Substitutions in a nanobody directed at a HAD family hydrolase

The target was a HAD family hydrolase from a Polyangiaceae bacterium, possibly a single domain of the protein, and the binder was a 125-residue nanobody. All structures and binding outcomes here were computed, and none was measured.

Target sequence: MAKLLLVLDLDETLVHAREDALLGAPDWSIARYHVYKRPHVDWFLETVLARYEVAIWTAAGRTYAEAVVDRLLGAAASKLAFLWCAERCTQRFDHETRNRDTVKKLLKVRRRGYDLARVVAVDDTASKYQLSYGNLVVVPPFEGDRLDQELSRLARYLAYLDGFRDVRPVEKRGWRSRAAGDDF

Starting nanobody: QVQLQESGGGLVQPGGSLRLSCAASGFTFGISSMGWFRQAPGKEREFVAASTRSGILTNYADSVKGRFTISTDNAKNTVYLQMNSLNSGDTAVYYCAAIDEGVIGWSARRLYDYWGQGTQVTVSS

Folding the sequences together gives this model.
């Protein structure tokens, strides 16, 4: 089997950035943003980089994304397969909701030589992967809760998904309950 | 097409310093990172240092860390390599290289899309 490629979002998935500070001190300030690390993010990134190919794809601008990646990973950033930002996203008008959606088209990942049967995308916003729901694990948005345990649950669930030749037909809704109950 | 032009090579004594420059020209919009490799006679081309165009993310080979500093001038599409405390092991042809498309694994030579002609650095007493 091909090594699993993990495509991670940044904001509300690994970190939370905002202009007005929460009660606790931010982990960093980057331009006008106060940035808070999701609990266990350092351990999570170390864990997944040791096992998978890891990439980051964010809808944020490149300068901000590079600054966050530098603070999260430092020298380990060179281990990422890619860092893709807003310029790699596609804007798509949804005629039913009359909203513009930002979409991360996994065709672009396939064109880089990755087998989409072995790609897992992680994002807090499902509509980002509306063309590729079978590849998507939706995480609850991180908004500063210091008791958040989602990355430790996610690491266990990713290890379960790693056992499949094709991750796309695996039902992923409800994953958090199964991860918490040790049913993997 | 992207063209890369190195400059700043030369002869220097051990312990000395040199600053290499590499200017990118042509269709440079898609370049995400620029870096330096070097090749000594009889050896394979090896990674030295790389930086994103913003200068925020950088990487260095262990053999040059602390002695070499990569920097960028994005307005001029130029990357610099400040080389301090040079020794005979630094003698090589230094090549500028650039990556299209936001790839990060900078130490792997195969990931670089564009290459300069090289500039000779010689460290001798």

Residues are numbered sequentially along each chain, not by an antibody scheme. The starting design sat on the target through CDR2 and CDR3. In CDR2, Thr52 and Ser54 hydrogen-bonded to the target's Glu66, while Ile56 and Leu57 covered the helical surface formed by Thr63, Glu66, Val69 and Asp70. In CDR3, Glu101 formed salt bridges with the target's Arg88 and Arg112, and the main chain at Glu101 and Gly102 bonded to the strand carrying Leu83 and Trp84. The binder's Ile104 rested against the target's Ser78, Leu80, Phe82 and Leu83. Each step modified the best design so far, called the incumbent.

Step 1. In the variant with valine in place of Ile56 and lysine in place of Leu57, predicted recognition of the target was far poorer than in the incumbent. The original CDR2 pair had lain against the target's helix, with Leu57 reaching Val69. The variant could not be placed with confidence, so its contacts were unknown. Shortening one hydrophobic side chain and charging the other may have spoiled that fit, despite the target's acidic residues nearby.

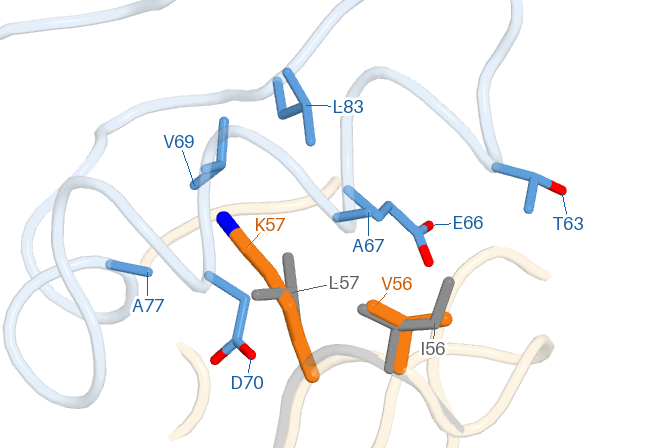
Val56 and Lys57, laid onto the earlier pose near the target's Thr63, Glu66, Val69 and Asp70, with old side chains gray, new ones orange and target residues blue. The close-ups each come from a single predicted structure, whose polar contacts are dashed; the text follows the consensus of the predictions, so the two can differ.

Step 2. Arginine in place of Gly102 and tryptophan in place of Ile104 on the binder: predicted binding fell sharply against the incumbent. Again no reliable pose emerged. Gly102 had paired its backbone with the target's Leu83, and Ile104 had covered the adjoining hydrophobic patch. Both replacements were much bulkier, and the arginine brought positive charge toward the target's Arg88 and Arg112, so crowding and repulsion were both plausible causes.

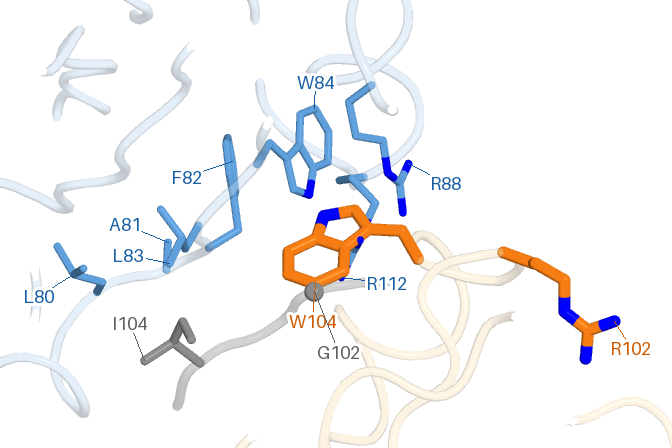
Arg102 and Trp104, laid onto the earlier pose beside the target's Leu80, Phe82, Leu83, Arg88 and Arg112.

Step 3. Swapped into the incumbent, aspartate in place of Glu101 and arginine in place of Ser107 boosted predicted binding, and both were carried forward. Asp101 gave up packing against the target's Arg88 but kept the salt bridges to Arg88 and Arg112 and its main-chain bond to Trp84. Position 107 made no lasting contact with either side chain. The binder's Asn59 also gained a hydrogen bond to the target's Ser78. The shorter acid may have held the arginines with less flexibility to lose, though its share of the gain was not isolated.

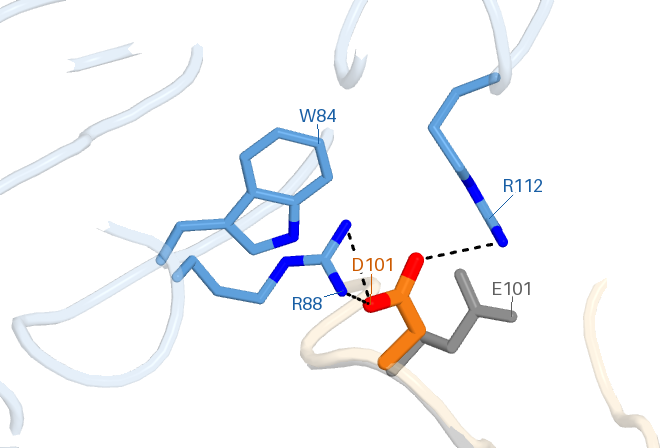
Aspartate in place of Glu101, with the target's Trp84, Arg88 and Arg112.

Step 4. With serine in place of Phe29 and asparagine in place of Asp100, predicted recognition improved over the incumbent, and this variant took over. Neither the CDR1 position nor the CDR3 position touched the target consistently, before or after. The contacts therefore did not explain the gain.

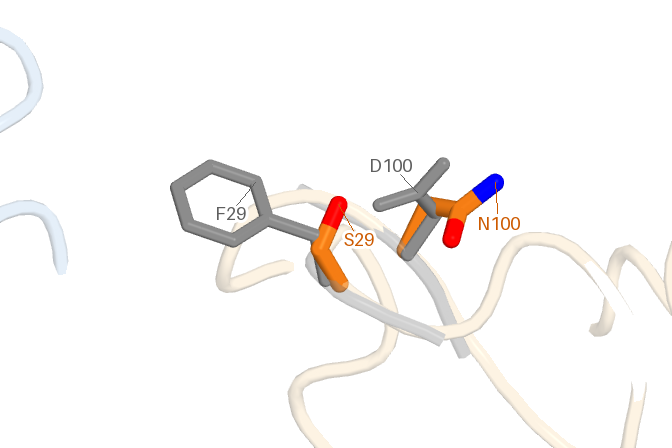
Serine in place of Phe29 and asparagine in place of Asp100, with no target residue close enough to draw.

Step 5. Leucine in place of Asn59 and valine in place of Ile104 on the binder: predicted binding was down against the incumbent. In CDR2, Asn59 had hydrogen-bonded to the target's Ser78 and the backbone of Ala75, whereas leucine could only lean on Ser78. Val104 still met the target's Leu80 and Phe82 but lost contact with Ser78 and the backbone bond to Ala81. The binder's Gly105 also lost its backbone bond to Leu80. Either the missing amide or a looser CDR3 could have accounted for the decline.

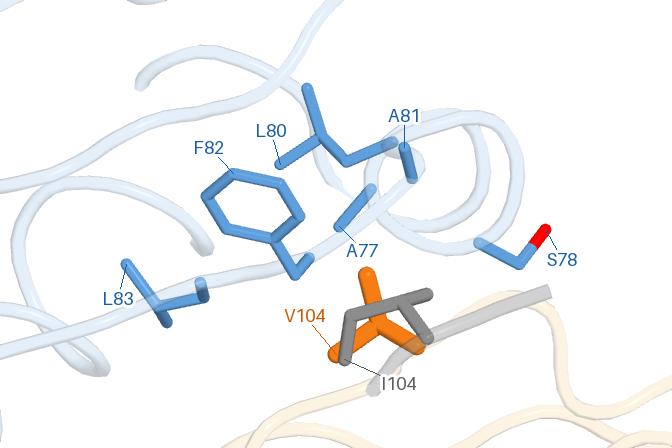
Valine in place of Ile104, among the target's Ser78, Leu80, Ala81, Phe82 and Leu83.

Step 6. Introduced into the incumbent, aspartate in place of Gly102 and isoleucine in place of Val103 impaired predicted binding. Asp102 kept the backbone bond to the target's Leu83, touched Trp84 and formed a salt bridge with Arg62, but it also lay near the like charge of Glu87. Ile103 pressed against the target's Arg112, which valine had only grazed. Meanwhile the binder's Asp101 lost its bond to Trp84, and Ile104 shifted toward Leu83, away from Ala81 and Phe82. The added contacts seemed to come at the expense of main-chain pairing.

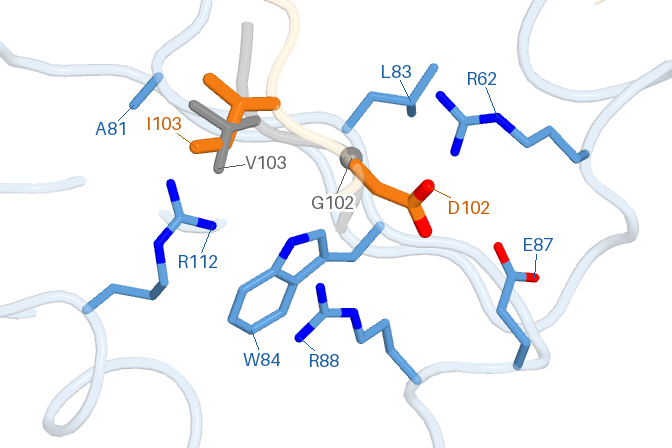
Asp102 and Ile103, with the target's Arg62, Leu83, Trp84, Glu87 and Arg112.

Step 7. In the variant with leucine in place of both Asn59 and Val103, predicted recognition was much poorer than in the incumbent. Leu59 again forfeited the hydrogen bonds to the target's Ala75 and Ser78. Leu103 reached the target's Arg112 and the binder's Ile104 gained contact with Leu83, evidently without compensating. Both Leu59 variants had thus declined, which suggested a need for a polar side chain there, although each carried a second substitution.

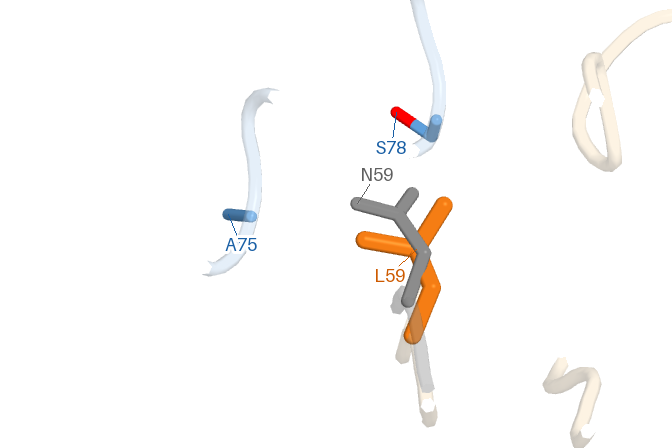
Leucine in place of Asn59, beside the target's Ala75 and Ser78.

Step 8. Tyrosine in place of Ser32 and glutamate in place of Asp101 on the binder: predicted binding dropped steeply against the incumbent. Tyr32 gave CDR1 a new contact with the target's Arg62. Glu101 bridged to Arg88 and Arg112, where aspartate in the incumbent's model had engaged only Arg88. However, the main-chain bond from position 101 to the target's Trp84 disappeared, as did the bond from the binder's Asn59 to Ala75. The larger side chains may have nudged the nanobody out of its seat.

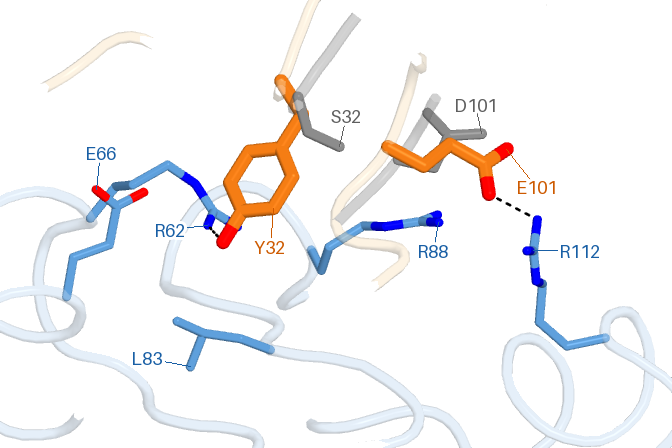
Tyr32 and Glu101, with the target's Arg62, Glu66, Arg88 and Arg112.

Step 9. Placed in the incumbent, phenylalanine in place of Asp101 and alanine in place of Gly105 weakened predicted binding. Phe101 kept the main-chain bond to the target's Trp84 and lay against Arg88 and Arg112, but could form no salt bridge. Ala105 preserved the backbone bond to the target's Leu80, and the binder's Ile104 picked up Leu83. Loss of the negative charge was the likeliest cause, implying that an aromatic ring served these arginines less well than a carboxylate.

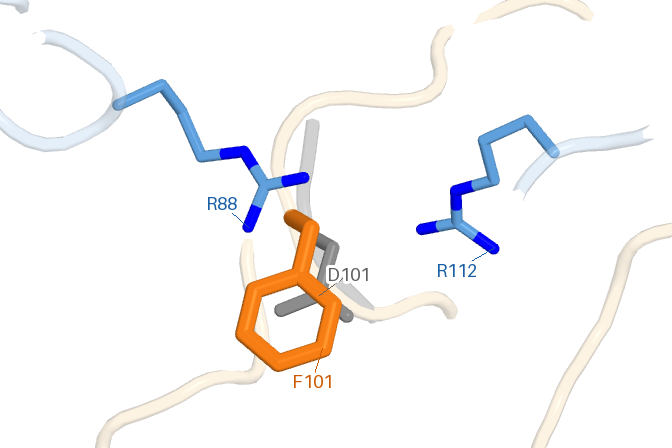
Phenylalanine in place of Asp101, against the target's Arg88 and Arg112.

Step 10. With glutamine in place of Ile99, predicted recognition was far poorer than in the incumbent. Neither residue made steady contact with the target. Even so, the binder's Asn59 lost its bond to Ala75 and Gly105 lost its bond to Leu80, while Ile104 gained contact with Leu83. Because this substitution stood alone, it suggested an indirect role for Ile99, perhaps as a hydrophobic support at the base of CDR3.

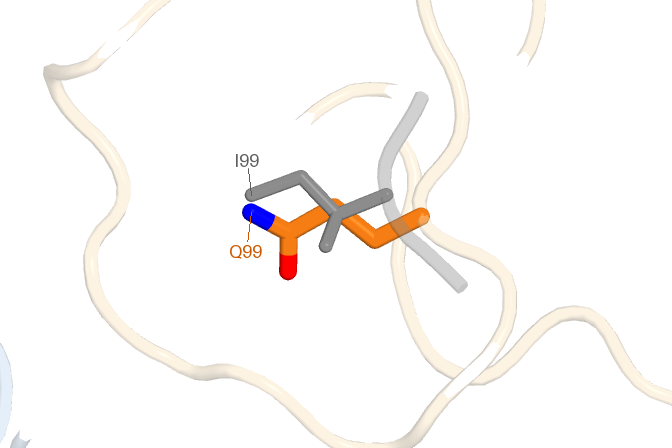
Glutamine in place of Ile99, with no target residue near enough to show.

Step 11. Valine in place of Gly102 and leucine in place of Ile104 on the binder: predicted binding was sharply down against the incumbent. Val102 kept the backbone bond to the target's Leu83 and packed against it and Arg62. Leu104, however, left the patch at Leu80 and Phe82, lost the bond to Ala81 and merely brushed Ala77 and Ser78. The binder's Asp101 traded its Trp84 bond for packing on Trp84 and Arg112, while CDR2 lost contacts with Val69 and Ala75. A branched side chain at 102 may have levered the loop away.

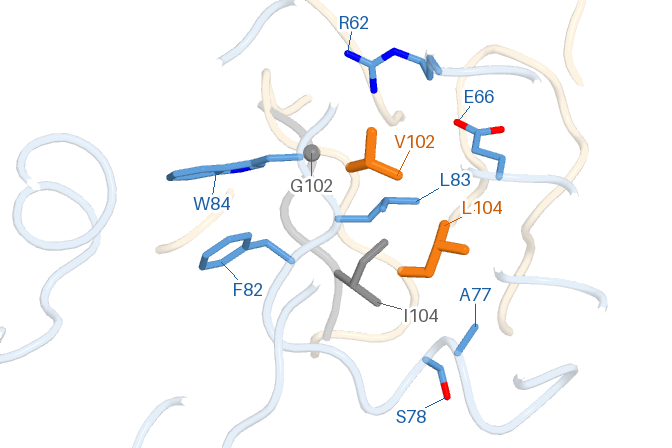
Val102 and Leu104, with the target's Arg62, Ala77, Ser78, Phe82, Leu83 and Trp84.

Step 12. Swapped into the incumbent, glutamate in place of Asn100 and leucine in place of Ile104 strengthened predicted binding, and both were kept. Position 100 still made no lasting contact. Leu104 this time retained the backbone bond to the target's Ala81 and covered Leu80, Phe82 and Leu83, exchanging isoleucine's contact with Ser78 for a more hydrophobic one. The binder's Leu57 also reached Ala77. Leucine could evidently fit here with glycine at 102, which pointed to Val102 as the problem in step 11. The return of an acid at 100 also argued against charge removal as the explanation for step 4.

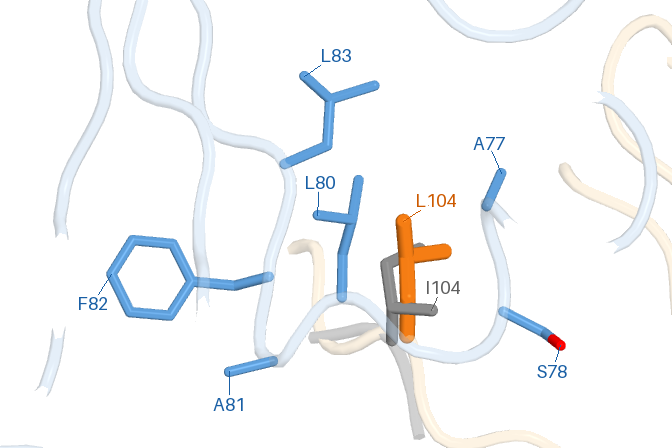
Leucine in place of Ile104, by the target's Leu80, Ala81, Phe82 and Leu83.

Step 13. In the variant with lysine in place of Gly105, predicted recognition improved over the incumbent, and the lysine was carried forward. In the incumbent's model, glycine had only skimmed the target's Ser78 and Leu80. Lys105 formed a salt bridge with Glu53 on a target strand, hydrogen-bonded to the backbone of Lys79, packed against Ala81 and paired its own backbone with Leu80. The gain belonged to this substitution alone, probably because the long side chain could lie along the target's loop and deliver a positive charge to the acid beyond.

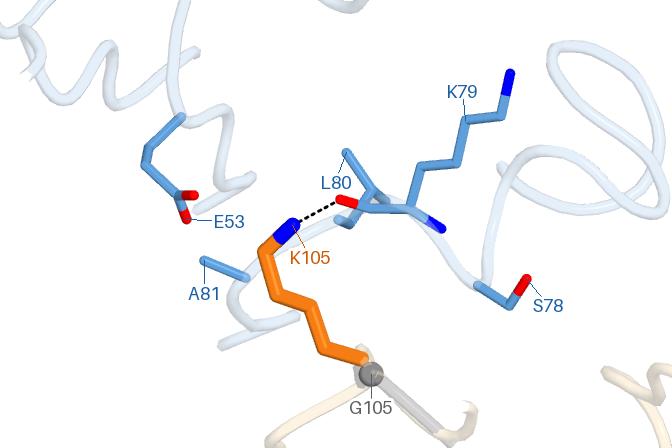
Lysine in place of Gly105, with the target's Glu53, Lys79, Leu80 and Ala81.

Step 14. Glutamate in place of Asp101 and glycine in place of Lys105 on the binder: predicted binding fell far below that of the incumbent. Glu101 kept the bond to the target's Trp84 and the salt bridges to Arg88 and Arg112, and the binder's Leu104 added contact with Phe82. Gly105 made backbone bonds to the target's Ser78 and Leu80 but lost everything the lysine side chain had supplied, including the Glu53 salt bridge. That loss probably explained much of the drop, though the longer acid may have contributed.

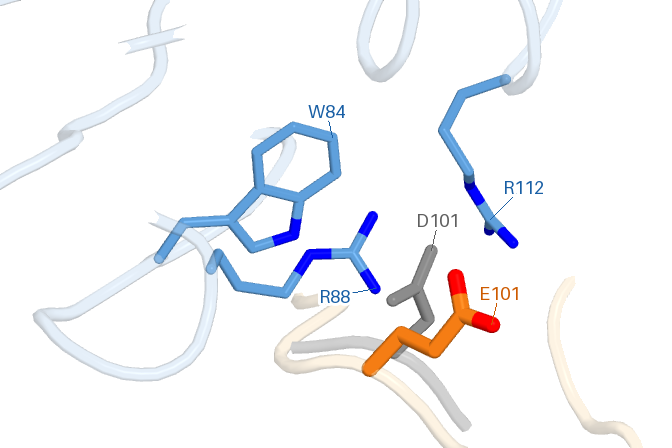
Glutamate in place of Asp101, with the target's Trp84, Arg88 and Arg112.

Step 15. Introduced into the incumbent, asparagine in place of Thr58 and aspartate in place of Leu104 severely impaired predicted binding. The variant yielded no dependable pose. Thr58 in CDR2 had made no steady contact, whereas Leu104 had rested on the target's Leu80 and Leu83. Forcing a carboxylate onto that nonpolar surface was the more likely cause, since it would have to shed water without a matching partner.

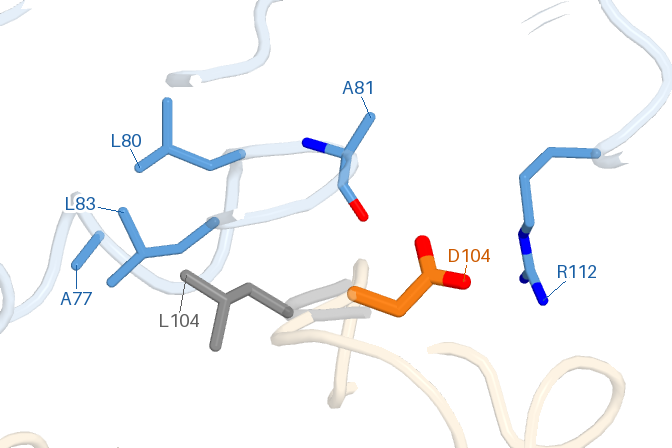
Aspartate in place of Leu104, laid onto the earlier pose near the target's Leu80, Ala81 and Leu83.

The best design overall came from step 13. It differed from the start at Ser29, Glu100, Asp101, Leu104, Lys105 and Arg107, had a confidently modelled interface, and was predicted to bind far better than the starting nanobody.

Final nanobody: QVQLQESGGGLVQPGGSLRLSCAASGFTSGISSMGWFRQAPGKEREFVAASTRSGILTNYADSVKGRFTISTDNAKNTVYLQMNSLNSGDTAVYYCAAIEDGVLKWRARRLYDYWGQGTQVTVSS

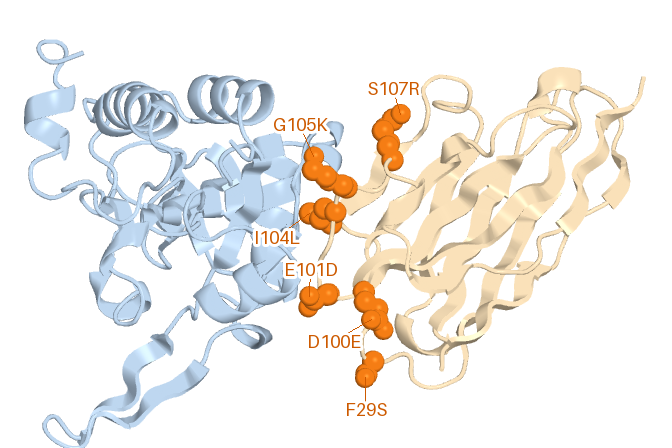
The whole final complex, with the target pale blue, the binder pale orange and the side chains that differ from the start as orange spheres.

The predictions favored a binder whose CDR3 main chain paired with the target from Leu80 to Trp84, with side chains suited to the surface on either side. That meant an acid, preferably aspartate, at 101 for the target's Arg88 and Arg112, glycine at 102, leucine or isoleucine at 104 for Leu80 and Leu83, and lysine at 105 for Glu53. In CDR2, the best design kept the hydroxyls of Thr52 and Ser54 on the target's Glu66, hydrophobic Ile56 and Leu57 on the helix, and the amide of Asn59 bonded to Ala75 and Ser78.

The predictions disfavored glutamine at the binder's position 99, even though it made no steady contact. They also went against variants with a side chain at 102, a larger one at 103, valine, tryptophan or aspartate at 104, leucine at 59, or valine at 56 with lysine at 57, though all of these were tried only in pairs. In general, new side-chain contacts were not worth having when they came with the loss of backbone hydrogen bonds to the target.